# A nanobody against an HxlR-type helix-turn-helix protein

The target is a protein with an HxlR-type helix-turn-helix domain. The site spans a helical face, the adjoining strands and a proline-rich loop, where hydrophobic patches lie among several arginines.

Target sequence: MKHYTCGLDAAIDVIDGKWKVLILWALGEAPRRFGETRRLLPGVSEKVLAQQLRELEADGIVHREVYDVVPPKVEYSLTGRGHELNAALAPLGAWGKERIATLEAENAEKTKNAENPQSEATEAQEAPAPAA

Starting nanobody sequence: EVQVVESGGGLVQPGGSLRLSCAASGFTSSGWAILYAWYRQAPGNQHERVAIIDVLGVTDYRDSVKGRFTISRDNAKNTGYLQMNSLKSEDTAVYYCATGDLLGDDSGEENSYWGQGTQVTVSS

Predicted structure:
Amino acid sequence: MKHYTCGLDAAIDVIDGKWKVLILWALGEAPRRFGETRRLLPGVSEKVLAQQLRELEADGIVHREVYDVVPPKVEYSLTGRGHELNAALAPLGAWGKERIATLEAENAEKTKNAENPQSEATEAQEAPAPAA
Amino acid sequence: EVQVVESGGGLVQPGGSLRLSCAASGFTSSGWAILYAWYRQAPGNQHERVAIIDVLGVTDYRDSVKGRFTISRDNAKNTGYLQMNSLKSEDTAVYYCATGDLLGDDSGEENSYWGQGTQVTVSS
């Protein structure tokens, strides 16, 4: 049995890694086949996506359905717990957007100071929106 | 072009064993088989799925073959296998391998590829 310090520790353990949050996003609207899921996650390798899905299934977050049809069909979807976790992540995403704006404003000030060391950066610039 | 070749079929007595192979080739740069499924068709019947191993390595079997058949895969060789033990006359059929890859379908569906089949005959 894995021991957790708090509830957040347990939740982070489920979503740990680069791709699991994005997989939750990709599966949030509909069941998807493996290839569909990969196309929504540019840059993920087939091997990494397969491992991440296996871990999410083992944690009870993703459901795997094998259909008895020709040709073969396998789909992945969020379980009820998976949907609850996905919804719980929305406020964290909003917090993260504010952090991005702060970091971009700080970087703009550092760039401005580096180009003209005699002028003090007195205004934070609103950072460009992150690419969605 | 992706090609699928089944092999390993033949004539065997009841209680015997065969190992079927499904060699897949011709995947493009990043593609590889995401699953292997074995189907069989006896004369006059529809195809029925015998076993599947998916991209996660999870297996499912038809009830009538559980404990007798084992599906496996070797991803480095893009090859799937069906070990068939304790064969019965009712296992007589043409066995087909289906596989798929991640490429080429803008509709969101995965491509499926099939071989020509290999005959398995279980007879005294």

None of these binders was made or assayed; the structures and binding effects are all computed. Numbering runs sequentially along each chain and follows no antibody scheme.

In the starting model, the binder's CDR2 sits against the target's Arg64 and the helix carrying Ala50 and Leu53. CDR3 meets the target around Phe34, CDR1 reaches its Glu46, and the binder's framework residues Tyr39 and Trp114 rest on the loop containing Pro72. Each variant is one substitution in the running best, initially this starting design.

## CDR2 between helix and strand

Asp54Trp replaces a binder aspartate that lies against the target's Arg64 and forms a salt bridge with it. Predicted affinity falls far below that of the running best. The model cannot place this variant with confidence, so I can only infer that lost charge pairing, perhaps compounded by bulk, is responsible.

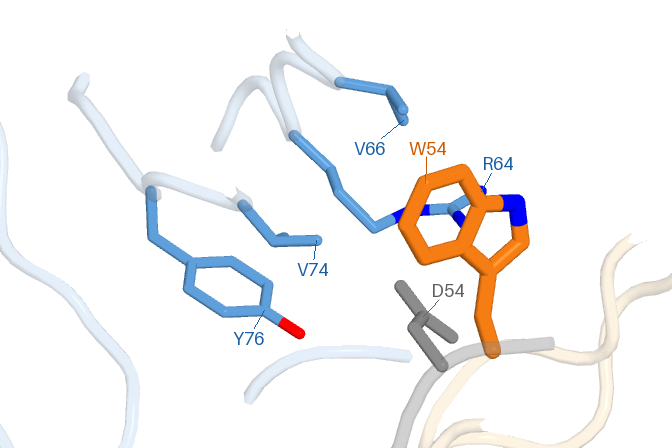
Asp54Trp, with the old side chain in gray, the new one in orange, and the target's Arg64, Val66, Val74 and Tyr76 in blue. In every panel, a dashed line is a polar contact in that particular model; the text goes by what most predictions agree on, which may be fewer bonds.

Leu56Asp changes a binder leucine that nestles against the target's Ala50, Leu53 and Tyr76 while its backbone hydrogen-bonds to the target's Arg54. The substitution is predicted to weaken binding. No reliable pose emerges, but a carboxylate would probably be costly to strip of water against this largely nonpolar patch.

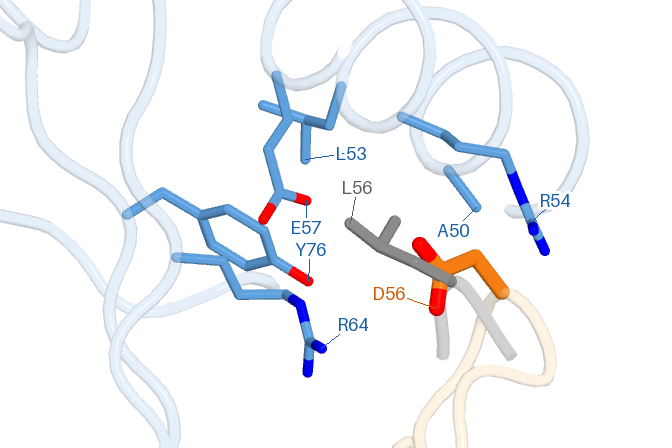
Leu56Asp among the target's Ala50, Leu53, Arg54 and Tyr76.

Val55Leu lengthens the binder side chain next door, which touches the target's Phe34. In the calculations, the change seems to hurt. The binding geometry is uncertain, though one possibility is that there is too little room for leucine.

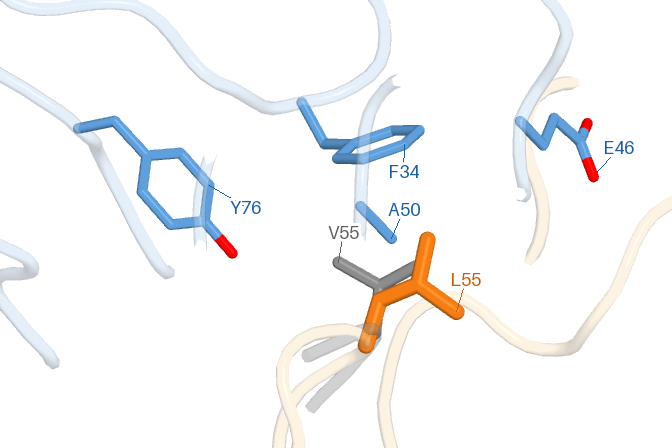
Val55Leu beside the target's Phe34, Glu46, Ala50 and Tyr76.

Asp54Gln swaps the binder's salt-bridging aspartate for a longer, neutral amide opposite the target's Arg64. When it is introduced into the running best, predicted binding declines sharply. The variant finds no convincing placement. Glutamine can still hydrogen-bond, which suggests that polarity alone is insufficient here.

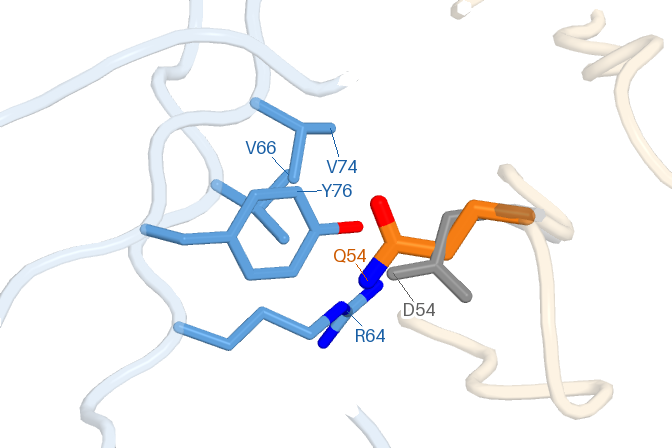
Asp54Gln laid onto the earlier design's pose, with the target's Arg64, Val66, Val74 and Tyr76.

Asp54Ser puts a small hydroxyl side chain in place of that same partner of the target's Arg64. My expectation from the modelling is that it greatly weakens binding. Again the pose is unresolved. Serine is unlikely to crowd anything, so the missing negative charge is the simplest explanation for all three substitutions.

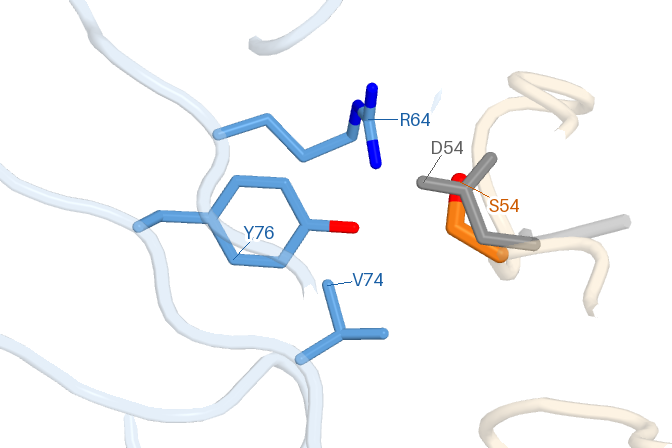
Asp54Ser near the target's Arg64, Val74 and Tyr76.

## CDR3, CDR1 and the proline-rich loop

Leu102Val shortens a CDR3 leucine that contacts the target's Phe34, Arg38 and Glu46. Relative to the running best, computed binding improves, and Val102 is carried forward. Of those partners it keeps only Phe34, but it adds a backbone-to-backbone hydrogen bond with the target's Gly35.

Elsewhere, the backbone of the binder's Leu103 now bonds to the target's Arg39, and binder Ser112 meets target Pro71, while binder Trp32 loses its packing against target Glu46. The smaller side chain may let CDR3 settle where its main chain can engage.

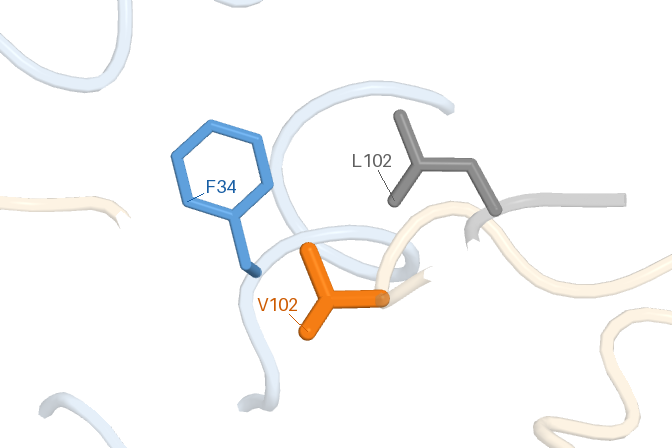
Leu102Val beside the target's Phe34, with the old binder laid onto the new pose.

Ser29Tyr puts an aromatic ring at a CDR1 position that has no persistent contact with the target. Predicted affinity declines from the running best. Tyrosine finds no lasting partner either, and the binder's Trp32 loses a contact with the target's Lys47. An indirect disturbance of CDR1 is plausible, though the contacts do not establish it.

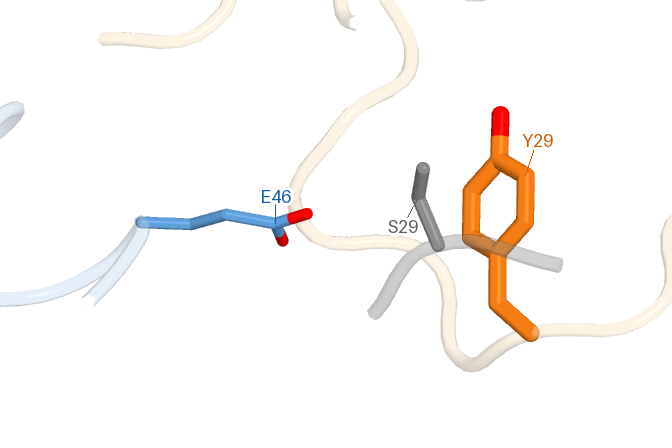
Ser29Tyr, shown with the target's Glu46.

Gly100Val adds a side chain to a CDR3 glycine that likewise makes no stable target contact. It is predicted to strengthen binding and joins Val102 in the running best. Val100 rests against the target's Pro72, and the binder's Trp114 gains contact with the target's Pro71. Proline rings offer nonpolar surface, and valine probably fills space that glycine leaves empty.

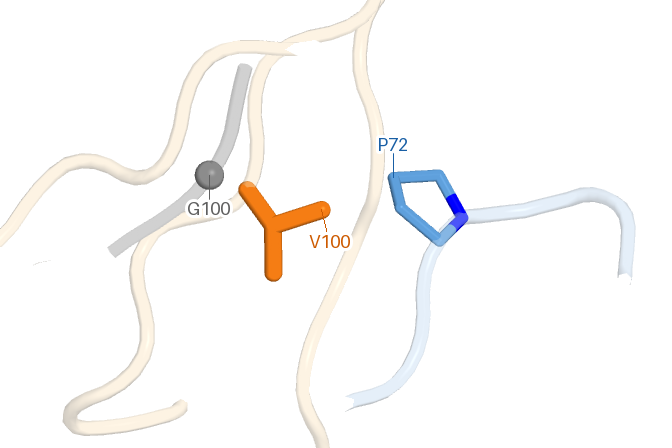
Gly100Val next to the target's Pro72.

## CDR2 and the target's arginines

Leu56Ile moves the branch point of the binder's leucine, which in the running best touches the target's Phe34, Ala50, Leu53, Arg54 and Tyr76. The change seems to help modelled binding, and Ile56 is kept. It gives up Phe34 but retains the other partners and the backbone hydrogen bond to the target's Arg54. The binder's Ala37 and Ala98 also lose touch with the target's Pro72. These contacts do not explain the gain; isoleucine may simply fit the patch more comfortably.

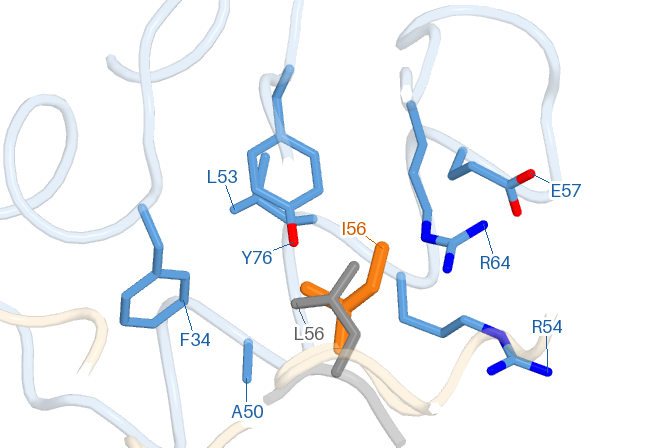
Leu56Ile among the target's Phe34, Ala50, Leu53, Arg54 and Tyr76.

Asp54Leu gives the binder a nonpolar side chain shaped much like its aspartate, which now hydrogen-bonds to the target's Tyr76 as well as pairing with Arg64. With this substitution in the running best, predicted binding drops steeply. Leucine lies against the target's Arg64, Val66 and Val74 but can make neither polar interaction. Arg64 also loses its salt bridge to binder Asp60 and its hydrogen bond to the backbone of binder Val58, and binder Trp32 leaves target Ala50. I infer that the aspartate organizes a polar network that hydrophobic contact cannot replace.

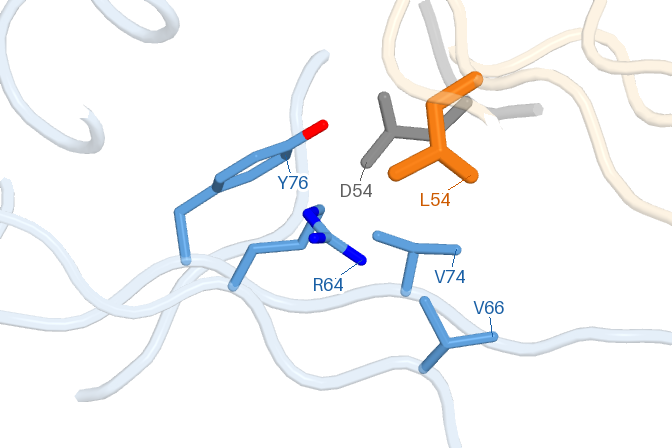
Asp54Leu with the target's Arg64, Val66, Val74 and Tyr76.

Val58Ala trims a binder valine that touches the target's Arg54 and Arg64 and hydrogen-bonds to the latter through its backbone. My reading of the prediction is that binding is essentially unchanged, so valine stays. Alanine still touches Arg64, without the hydrogen bond or the Arg54 contact, suggesting that neither contributes much here.

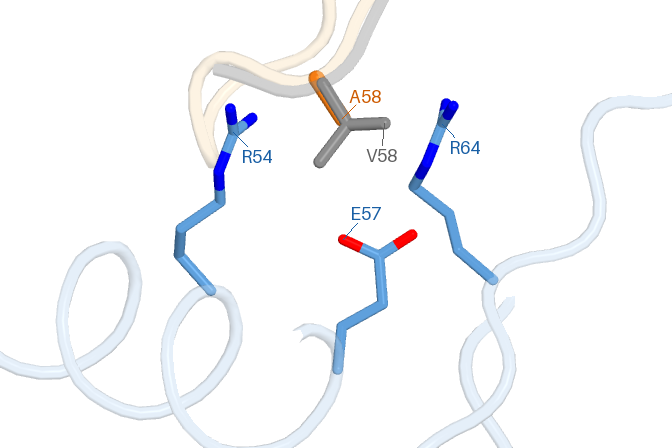
Val58Ala beside the target's Arg54, Glu57 and Arg64.

## The CDR3 base and CDR1

Ser112Ala removes the hydroxyl from a CDR3 serine lying against the target's Pro71. Computed binding holds about level with the running best, which keeps serine. Alanine makes the same contact, so the hydroxyl appears dispensable.

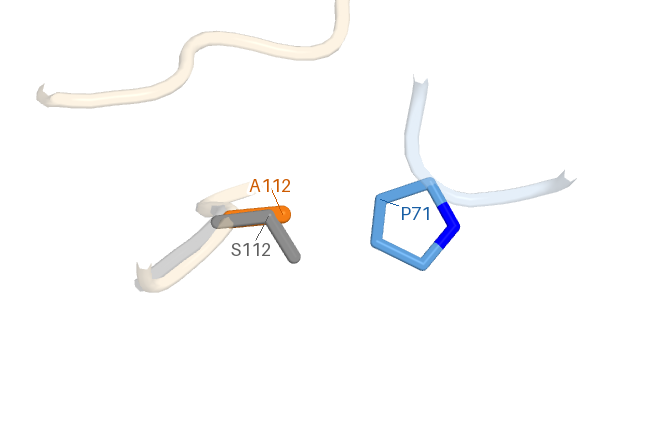
Ser112Ala next to the target's Pro71.

Trp32Glu replaces the CDR1 tryptophan spread across the target's Glu46, Lys47 and Ala50. Predicted affinity shows no real departure from the running best, and tryptophan is retained. Glutamate only grazes Glu46 and Lys47. Meanwhile binder Ile56 reaches target Phe34, and binder Ala37 and Ala98 return to target Pro72. Either these contacts compensate, or the tryptophan contributes less than its size suggests.

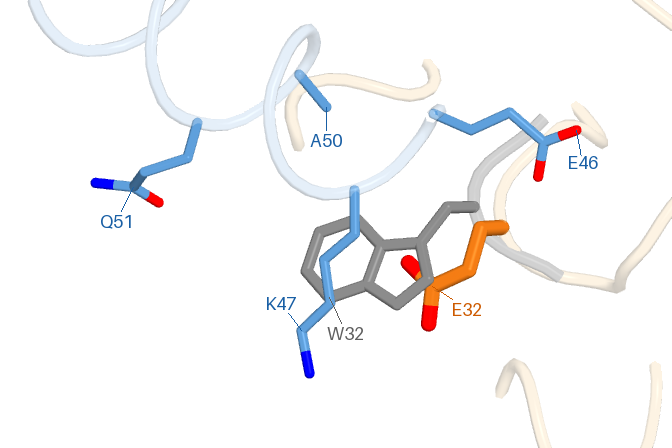
Trp32Glu facing the target's Glu46, Lys47, Ala50 and Gln51.

## The patch around the target's Leu53

Ile56Val takes one carbon from the binder's isoleucine, which contacts the target's Ala50, Leu53, Arg54 and Tyr76. This is predicted to weaken binding greatly. Valine keeps Ala50, Tyr76 and the backbone hydrogen bond, but no longer packs against Leu53 or Arg54. The binder's Asp60 loses its salt bridge to target Arg64, and its Trp32 leaves target Ala50, although its Ala37 and Ala98 regain target Pro72. Valine is probably too short to fill the patch, which may shift the whole loop.

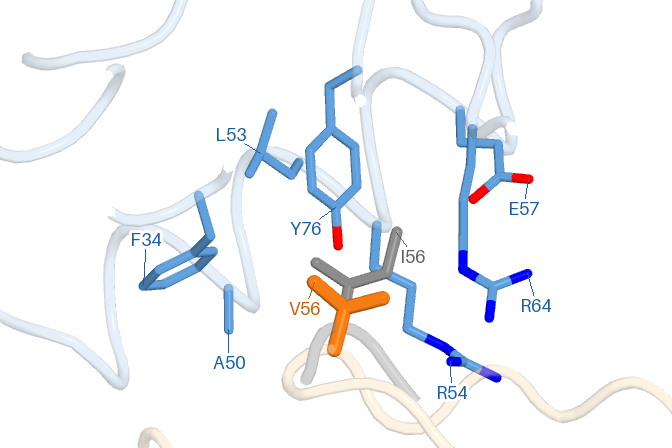
Ile56Val among the target's Ala50, Leu53, Arg54, Arg64 and Tyr76.

Ile56Met offers the patch covered by that isoleucine a longer, unbranched side chain. When it enters the running best, modelled binding declines, so isoleucine stays. Methionine keeps the backbone hydrogen bond and touches the target's Leu53, Arg54, Arg64 and Tyr76, but both it and binder Trp32 lose target Ala50. Binder Ala37 and Ala98 again meet target Pro72. Reach alone seems insufficient, and a flexible side chain may cost more to hold in place.

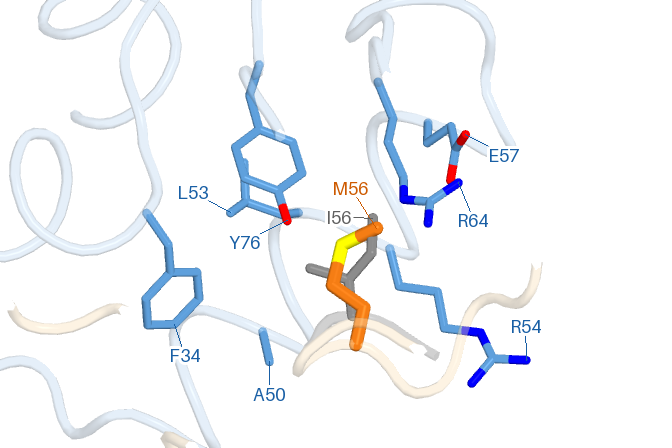
Ile56Met with the target's Ala50, Leu53, Arg54, Arg64 and Tyr76.

## The whole interface

The best design overall carries Leu56Ile, Gly100Val and Leu102Val. It is predicted to bind far better than the starting design, with moderate confidence in the modelled interface.

Final sequence: EVQVVESGGGLVQPGGSLRLSCAASGFTSSGWAILYAWYRQAPGNQHERVAIIDVIGVTDYRDSVKGRFTISRDNAKNTGYLQMNSLKSEDTAVYYCATVDVLGDDSGEENSYWGQGTQVTVSS

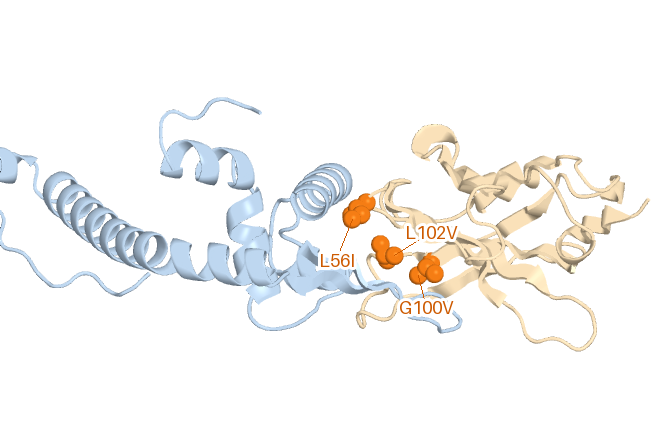
The final complex, with the target in pale blue, the binder in pale orange, and the side chains from Leu56Ile, Gly100Val and Leu102Val as orange spheres.

The predictions favor, above all, aspartate at binder position 54, pairing with the target's Arg64 alongside the binder's Asp60. At binder position 56 they favor a hydrophobic side chain that spans the target's Ala50, Leu53 and Tyr76, with isoleucine the best of those tried. Valine is preferred at binder positions 55 and 102, against the target's Phe34, and at 100, against its Pro72. The binder's Tyr39 and Trp114 also hold the proline-rich loop, though no variant tests their importance. Binder positions 32, 58 and 112 each tolerate the one substitution tried.

On the binder, the predictions argue against neutralizing Asp54, putting a charged, shorter or more flexible residue at 56, using leucine at 55 or 102, and placing tyrosine at 29.